# Nanobody design against bacterial SdhE

The binding site on SdhE, a bacterial FAD assembly factor, posed a problem of mixed chemistry. Leucines and a tryptophan lay on helices among acidic, basic and polar residues, next to a short loop. A nanobody had to cover the hydrophobic surface without depriving the neighboring polar groups of partners. Every structure and binding effect described here was inferred by computation, and none was observed experimentally.

Target sequence: MNDLETDARRTLWRSRRGLLELDLLLPPFTRARYQLLDAAERAAYRALLEREDTEIWSWLQHRTTPDAPELLSIVEAILRFNTCAAQHAELN

Starting nanobody: QVQLVESGGGLVQAGGSLRLSCAASGLTSPPMFGGWFRQAPGKEREFVAAINQGGYTLYADSVKGRFTISRDNSKNTQYLQMNSLKPEDTAVYYCAALELSYNPTAISRWYWGQGTQVTVSS

This is the structural model for those sequences.
Amino acid sequence: MNDLETDARRTLWRSRRGLLELDLLLPPFTRARYQLLDAAERAAYRALLEREDTEIWSWLQHRTTPDAPELLSIVEAILRFNTCAAQHAELN
Amino acid sequence: QVQLVESGGGLVQAGGSLRLSCAASGLTSPPMFGGWFRQAPGKEREFVAAINQGGYTLYADSVKGRFTISRDNSKNTQYLQMNSLKPEDTAVYYCAALELSYNPTAISRWYWGQGTQVTVSS
């Protein structure tokens, strides 16, 4: 098992939050997209997962905006994945 | 006008089965997630099951192995198959849908049906 694979398993576990909306959005994105991200994007996603659930959810709802461009970029990627018909092909 | 309409509720004996249906109309696209919630008298509404467009599902621990959520995107309809029903499953069941937008100027929201009564007698 390589370092990226270990990192992806840990990150998938951390993407399970206990807030329903996040549990519907984050684990599917992590499973399908995380290992396709570059290193900077993966670091940004891990940083996103360190934030409180209500803060992350407020970003995904467009009620507030992340304070860093790399966090905003990841929020947009999560939303694109979960709202695009192509997401079904990637989940396979 | 987004509307969610539940059907399939009723009275059933413990150990029995029911299949709930929820038809959605007025959505501009298939909802990102479909879900079922329930509320027993004197209790807060609780999560039962959810499914995304890709088939990813979540269940409350109390229903895992007994309930199955599914969806038919071509009909904008979602289903809850409830097997091995128990008296504690008695509740009003609400269909829910999450419209979540990539567009940063749109606000995501949950839509709710009016509810359908499920009563499980011992």

Numbering is sequential along each chain rather than by an antibody scheme. Substitutions were always in the binder, and each trial was built on and compared with the incumbent, the best design up to that point.

At the start, binder F33 rested on target L24 and L25, and binder F37 and F47 met target L20. In CDR2, Y56 covered target P28, while in CDR3, L100 and Y102 shared target L79.

## 1. F33W + Q53L

Predicted binding was unchanged, and the starting design stayed. In CDR1, F33 had touched target L24 and L25, whereas the larger tryptophan reached only L24. Position 53 in CDR2 grazed target H88 as either residue. Binder M32 also lost target T83, so the added hydrophobic surface brought no new packing.

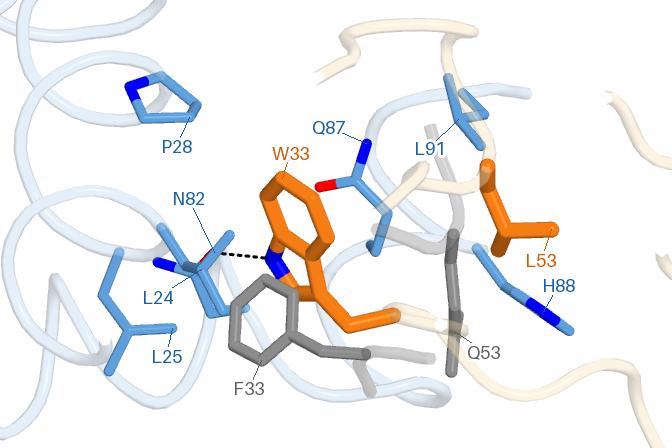
F33W + Q53L near target L24, L25 and H88, with old side chains in gray, new ones in orange and target residues in blue. Dashes in these pictures mark polar contacts in a single prediction; only those that persist from model to model count as bonds in the text.

## 2. F33L

This substitution improved predicted binding and gave a new incumbent. Leucine kept the contacts with target L24 and L25 and added E21. Binder Y56 gained target L24, although the backbone of binder G54 lost its hydrogen bond to target H88. A smaller, branched side chain probably fitted against these leucines better than a flat ring.

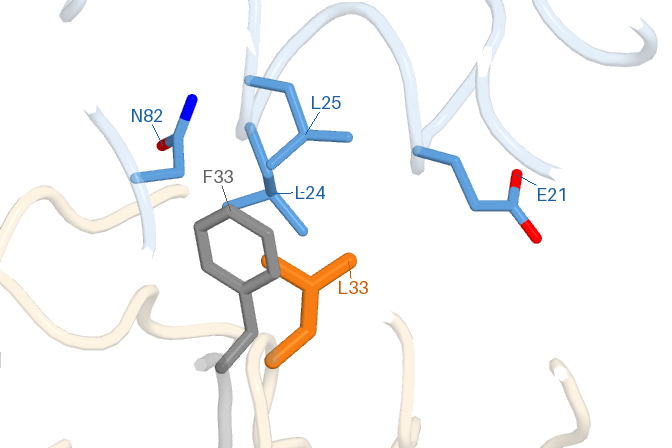
F33L beside target E21, L24 and L25.

## 3. L33W + G54A

The pair reduced predicted binding and was dropped. Tryptophan hydrogen-bonded to the backbone of target L24 but gave up leucine's contacts with E21 and L25, while binder N52 lost its own bond to that backbone. A54 newly touched target H88. The indole may have displaced a useful partner, though its effect was not isolated.

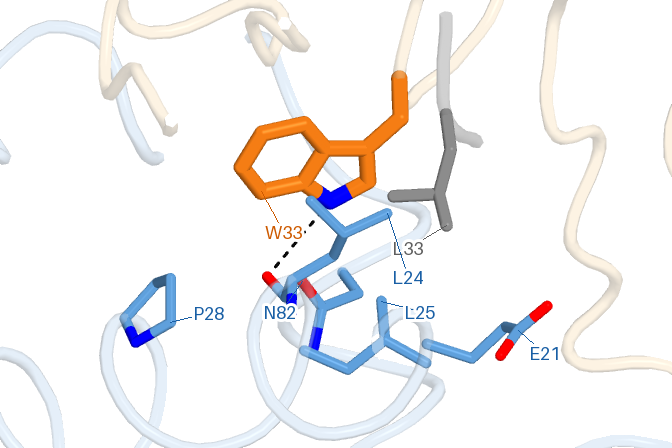
L33W with target E21, L24 and L25.

## 4. P30D + Q53N

Predicted binding improved, and both substitutions were carried forward. Position 30 in CDR1 made no lasting contact before or after. Q53 had lain against target T83, and the shorter asparagine only brushed N82 and T83. Farther away, binder S108 gained backbone hydrogen bonds with target Q61. Local contacts did not explain the improvement.

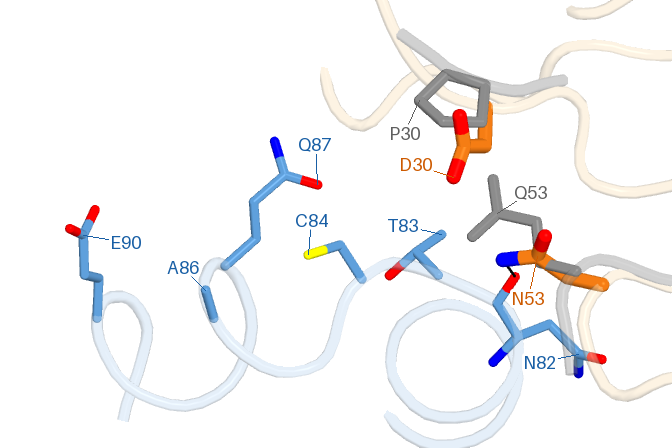
P30D + Q53N near target N82 and T83.

## 5. A50L

A large reduction in predicted binding left the incumbent in place. Leucine at this CDR2 position touched target L20 and L24, just as alanine had. Meanwhile, binder L33 lost target E21, and binder S108 lost a hydrogen bond to target Q61. Alanine probably already filled the available space, so extra bulk disturbed the fit.

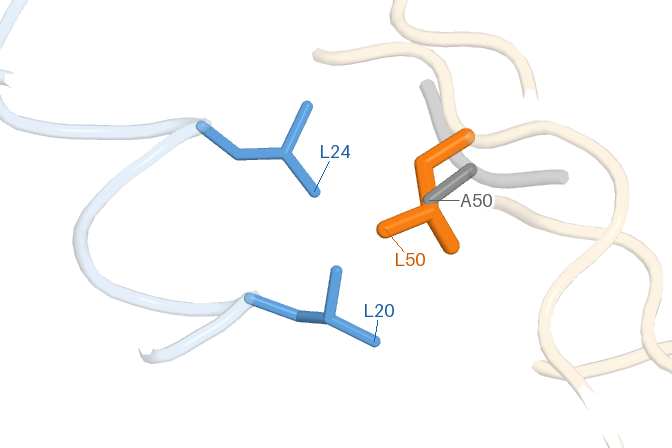
A50L against target L20 and L24.

## 6. I51E + L100V

Predicted binding was reduced, and neither substitution was kept. L100 had spanned target L25, W57 and L79, but valine, one carbon shorter, reached only L25. Position 51 in CDR2 skimmed target L24 either way. Other contacts came and went, but the shortened reach at position 100 seemed the likelier cost.

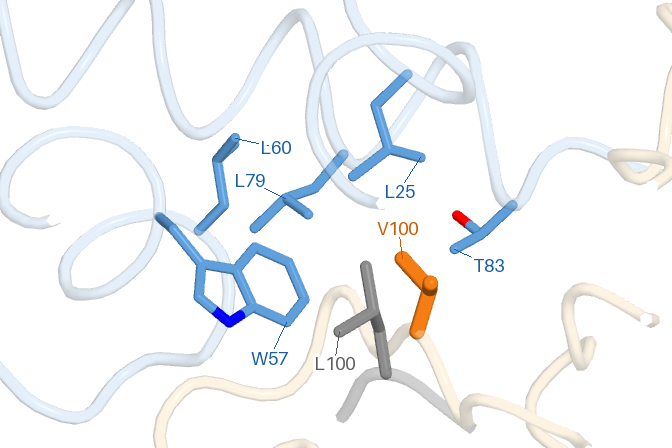
L100V among target L25, W57 and L79.

## 7. Y56S + Y102W

This variant was rejected with greatly reduced predicted binding. Y56 had covered target L24 and P28, and Y102 had lain on target L79 and R80. One ring was removed and the other enlarged, but the complex could not be modelled reliably, leaving the new contacts and each substitution's share unknown.

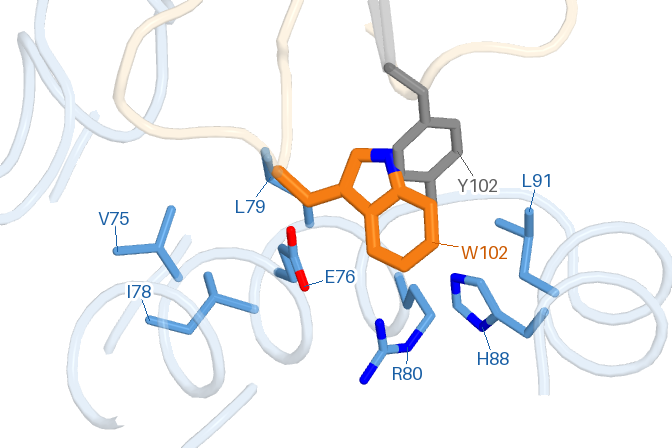
Y102W near target L79 and R80, with the variant superimposed on the earlier design's pose.

## 8. L100P + Y102F

Predicted binding was again sharply reduced, so the incumbent stood. Both new residues touched target T83, abandoning L25, W57 and L79 at position 100, and L79 and R80 at position 102. Proline restricts the backbone and may have redirected CDR3, although the loss of the tyrosine hydroxyl could also have mattered.

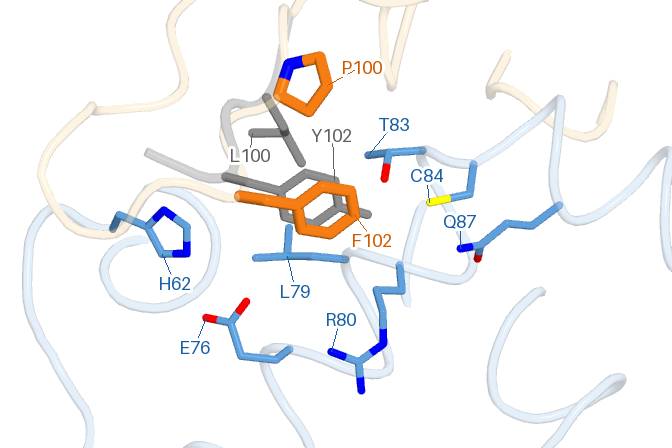
L100P + Y102F with target L79, R80 and T83.

## 9. Y56H

This change greatly reduced predicted binding and was discarded. Histidine still met target L24 and P28, but binder L33 lost target L25 and binder S108 lost its hydrogen bonds to target Q61. The smaller, more polar ring probably covered this hydrophobic patch less well, loosening the wider interface.

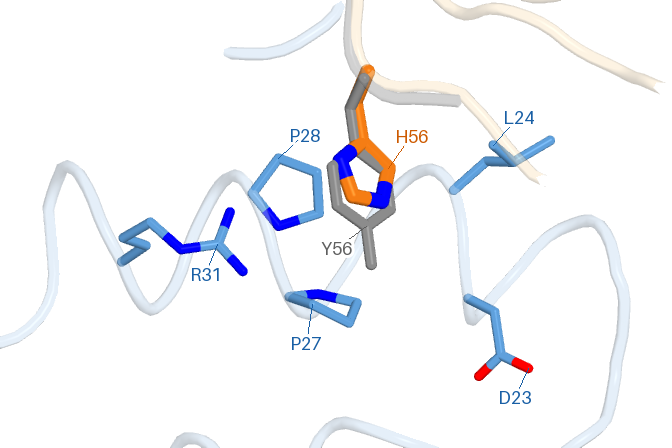
Y56H beside target L24 and P28.

## 10. I51R + N52L

With predicted binding much reduced, the pair was set aside. N52 had hydrogen-bonded to the backbone of target L24, which a leucine side chain cannot do. L52 instead lay on target L24 and P28, and R51 made no persistent contact. The binder shifted, and its A50 and Y56 lost target L24. The amide may have helped position CDR2.

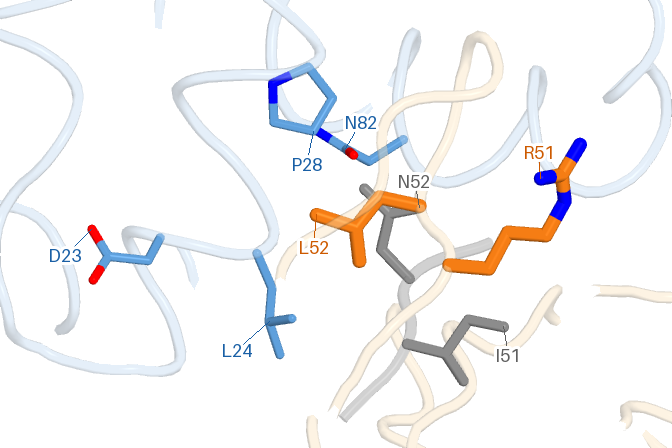
I51R + N52L near target L24 and P28.

## 11. L98W + P104R

These CDR3 substitutions reduced predicted binding and were not retained. L98 had rested on target W57, whereas tryptophan found no stable contact. P104 had only grazed target H62, and arginine reached target L72 and formed a salt bridge with E76. That charge pair apparently did not offset the losses, which included a hydrogen bond between binder S108 and target Q61.

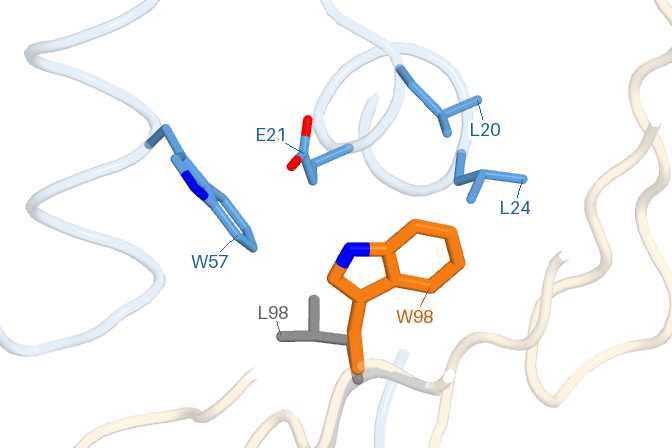
L98W near target E21 and W57.

## 12. P31L

Predicted binding was essentially unchanged, and proline stayed. It had made no regular contact from CDR1, while leucine reached target N82 and T83. Binder L33, however, lost target E21. Hydrophobic contact with two polar residues seemed to be worth little.

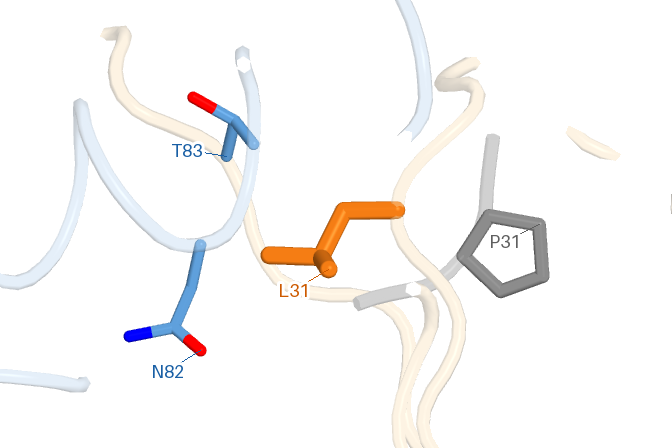
P31L beside target N82 and T83.

## 13. P31N + Y102P

Together these improved predicted binding and became part of the incumbent. Unlike proline, N31 hydrogen-bonded to target N82, T83 and the backbone of L79, and binder N53 gained a backbone hydrogen bond to target N82. P102 gave up tyrosine's packing on target L79 and R80, only brushing H62. Polar pairing or a stiffer CDR3 could each have helped.

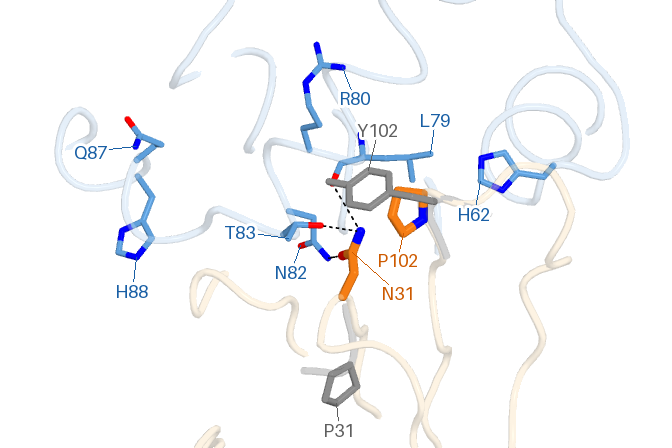
P31N + Y102P with target H62, L79, R80, N82 and T83.

## 14. I51D + L58W

Predicted binding was heavily reduced, and the variant was dropped. In CDR2, L58 had lain against target D23 and L24, while I51 had scarcely met L24. No trustworthy pose emerged. Tryptophan may have crowded the helix, or aspartate may have unsettled the binder itself.

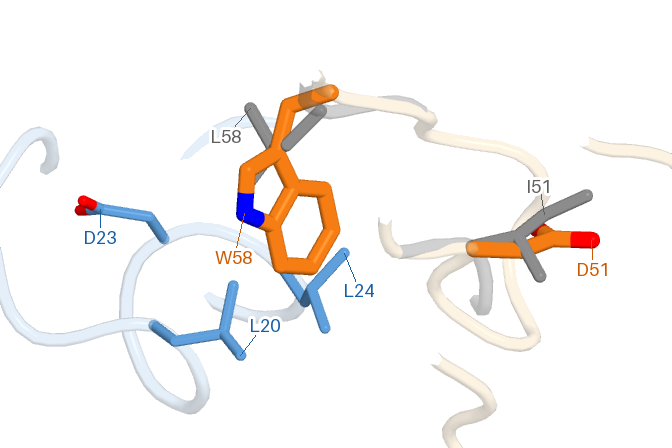
I51D + L58W near target D23 and L24, with the variant superimposed on the earlier design's pose.

## 15. N31L + L98I

The incumbent stayed, as predicted binding was about the same. Leucine lost all of N31's contacts, and binder N53 let go of target N82, while I98 touched target W57 as leucine had. Either the hydrogen bonds of N31 counted for little or isoleucine compensated for them.

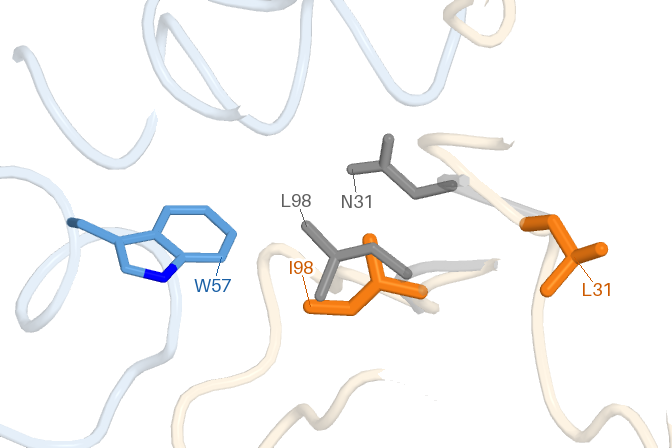
N31L + L98I, with target W57 drawn and the old binder superimposed on the new pose.

## 16. I51E + L98I

This combination improved predicted binding and replaced the incumbent. E51 still only skimmed target L24, and I98 still touched target W57. Binder N31 lost its hydrogen bond to target T83 and gained a backbone bond to N82. These contacts did little to explain the gain, though comparison with trial 6 suggested that L100V had caused that earlier loss.

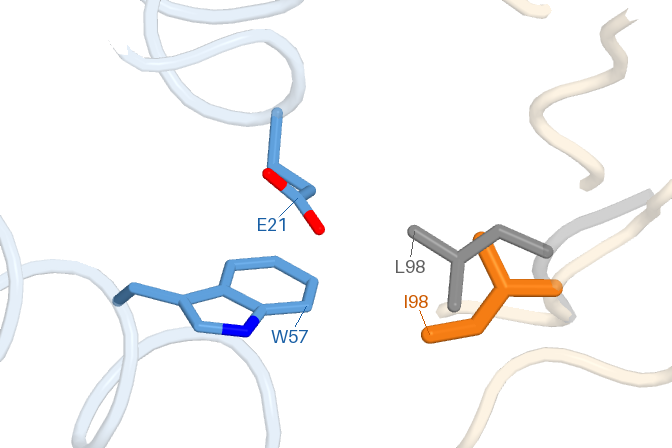
L98I beside target E21 and W57.

## 17. N31L + L100V

A large reduction in predicted binding ruled this pair out. Valine only grazed target W57, L60 and L79, losing leucine's firm packing on L25, W57 and L79. L31 touched target N82 without asparagine's backbone hydrogen bond, and binder N53 also lost hydrogen bonds to N82. Hydrophobic and polar anchors seemed to have weakened together.

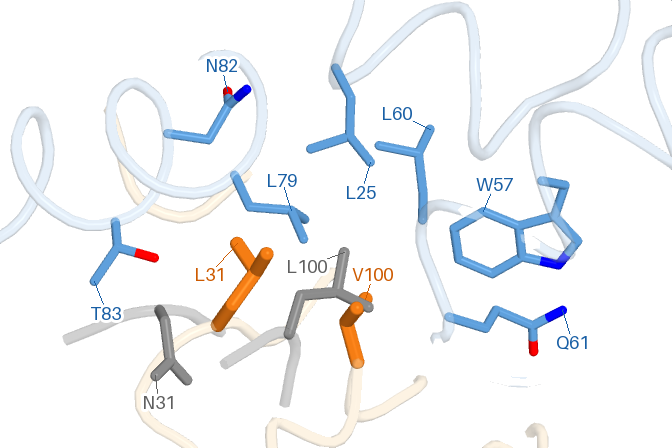
N31L + L100V with target L25, W57, L79 and N82.

## 18. N31L + S101T

Predicted binding was reduced, and the incumbent remained. In CDR3, threonine kept serine's backbone hydrogen bond to target H62. L31 made no sustained contact, and binder N53 again lost its hold on target N82. That disruption offered the likelier explanation, although a cost from threonine's extra methyl group was not excluded.

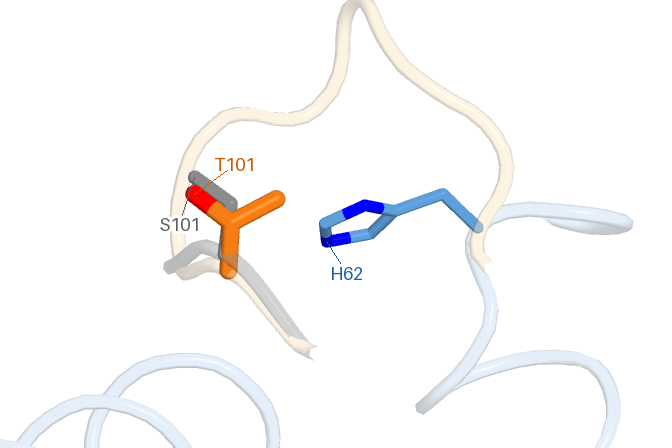
S101T beside target H62.

## The final design

The best design came from trial 16 and carried P30D + P31N + F33L + I51E + Q53N + L98I + Y102P. Its predicted binding was greatly improved over the start, and its interface was modelled with confidence.

Final nanobody: QVQLVESGGGLVQAGGSLRLSCAASGLTSDNMLGGWFRQAPGKEREFVAAENNGGYTLYADSVKGRFTISRDNSKNTQYLQMNSLKPEDTAVYYCAAIELSPNPTAISRWYWGQGTQVTVSS

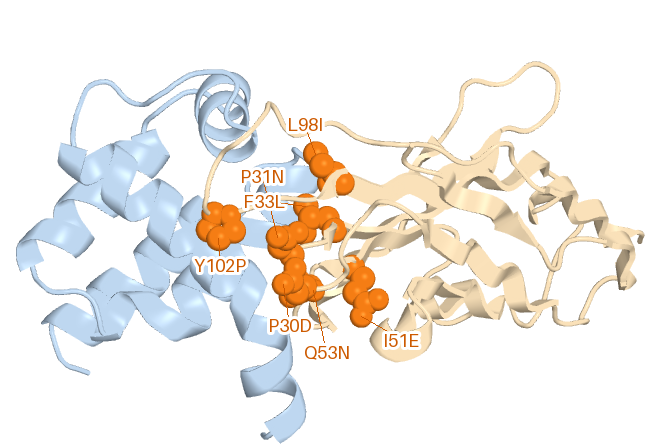
The final complex, with the target in pale blue, the binder in pale orange and side chains that differ from the start as orange spheres.

## What the predictions favored

The predictions favored closely sized hydrophobic side chains around target L20, L24, L25 and P28: leucine at binder position 33, alanine at 50 and tyrosine at 56, each supported by a single-substitution trial. Binder F47 and L58 completed that surface. Evidence from paired substitutions favored leucine at 100, spanning target L25, W57 and L79, and an aliphatic residue at 98 against target W57. Proline served at 102, where it lay on target L79 and R80 in the final model.

Around these patches, the favored design supplied polar partners. Binder N52 bonded to the backbone of target L24, N31 and N53 engaged target N82, and W110 met target E21. The backbones of binder S101 and S108 bonded to target H62 and Q61, respectively.

The clearest changes to avoid were leucine at binder position 50 and histidine at 56. With less certainty, the predictions also disfavored valine or proline at 100, tryptophan at 33, 58 or 98, and leucine in place of asparagine at 31 or 52.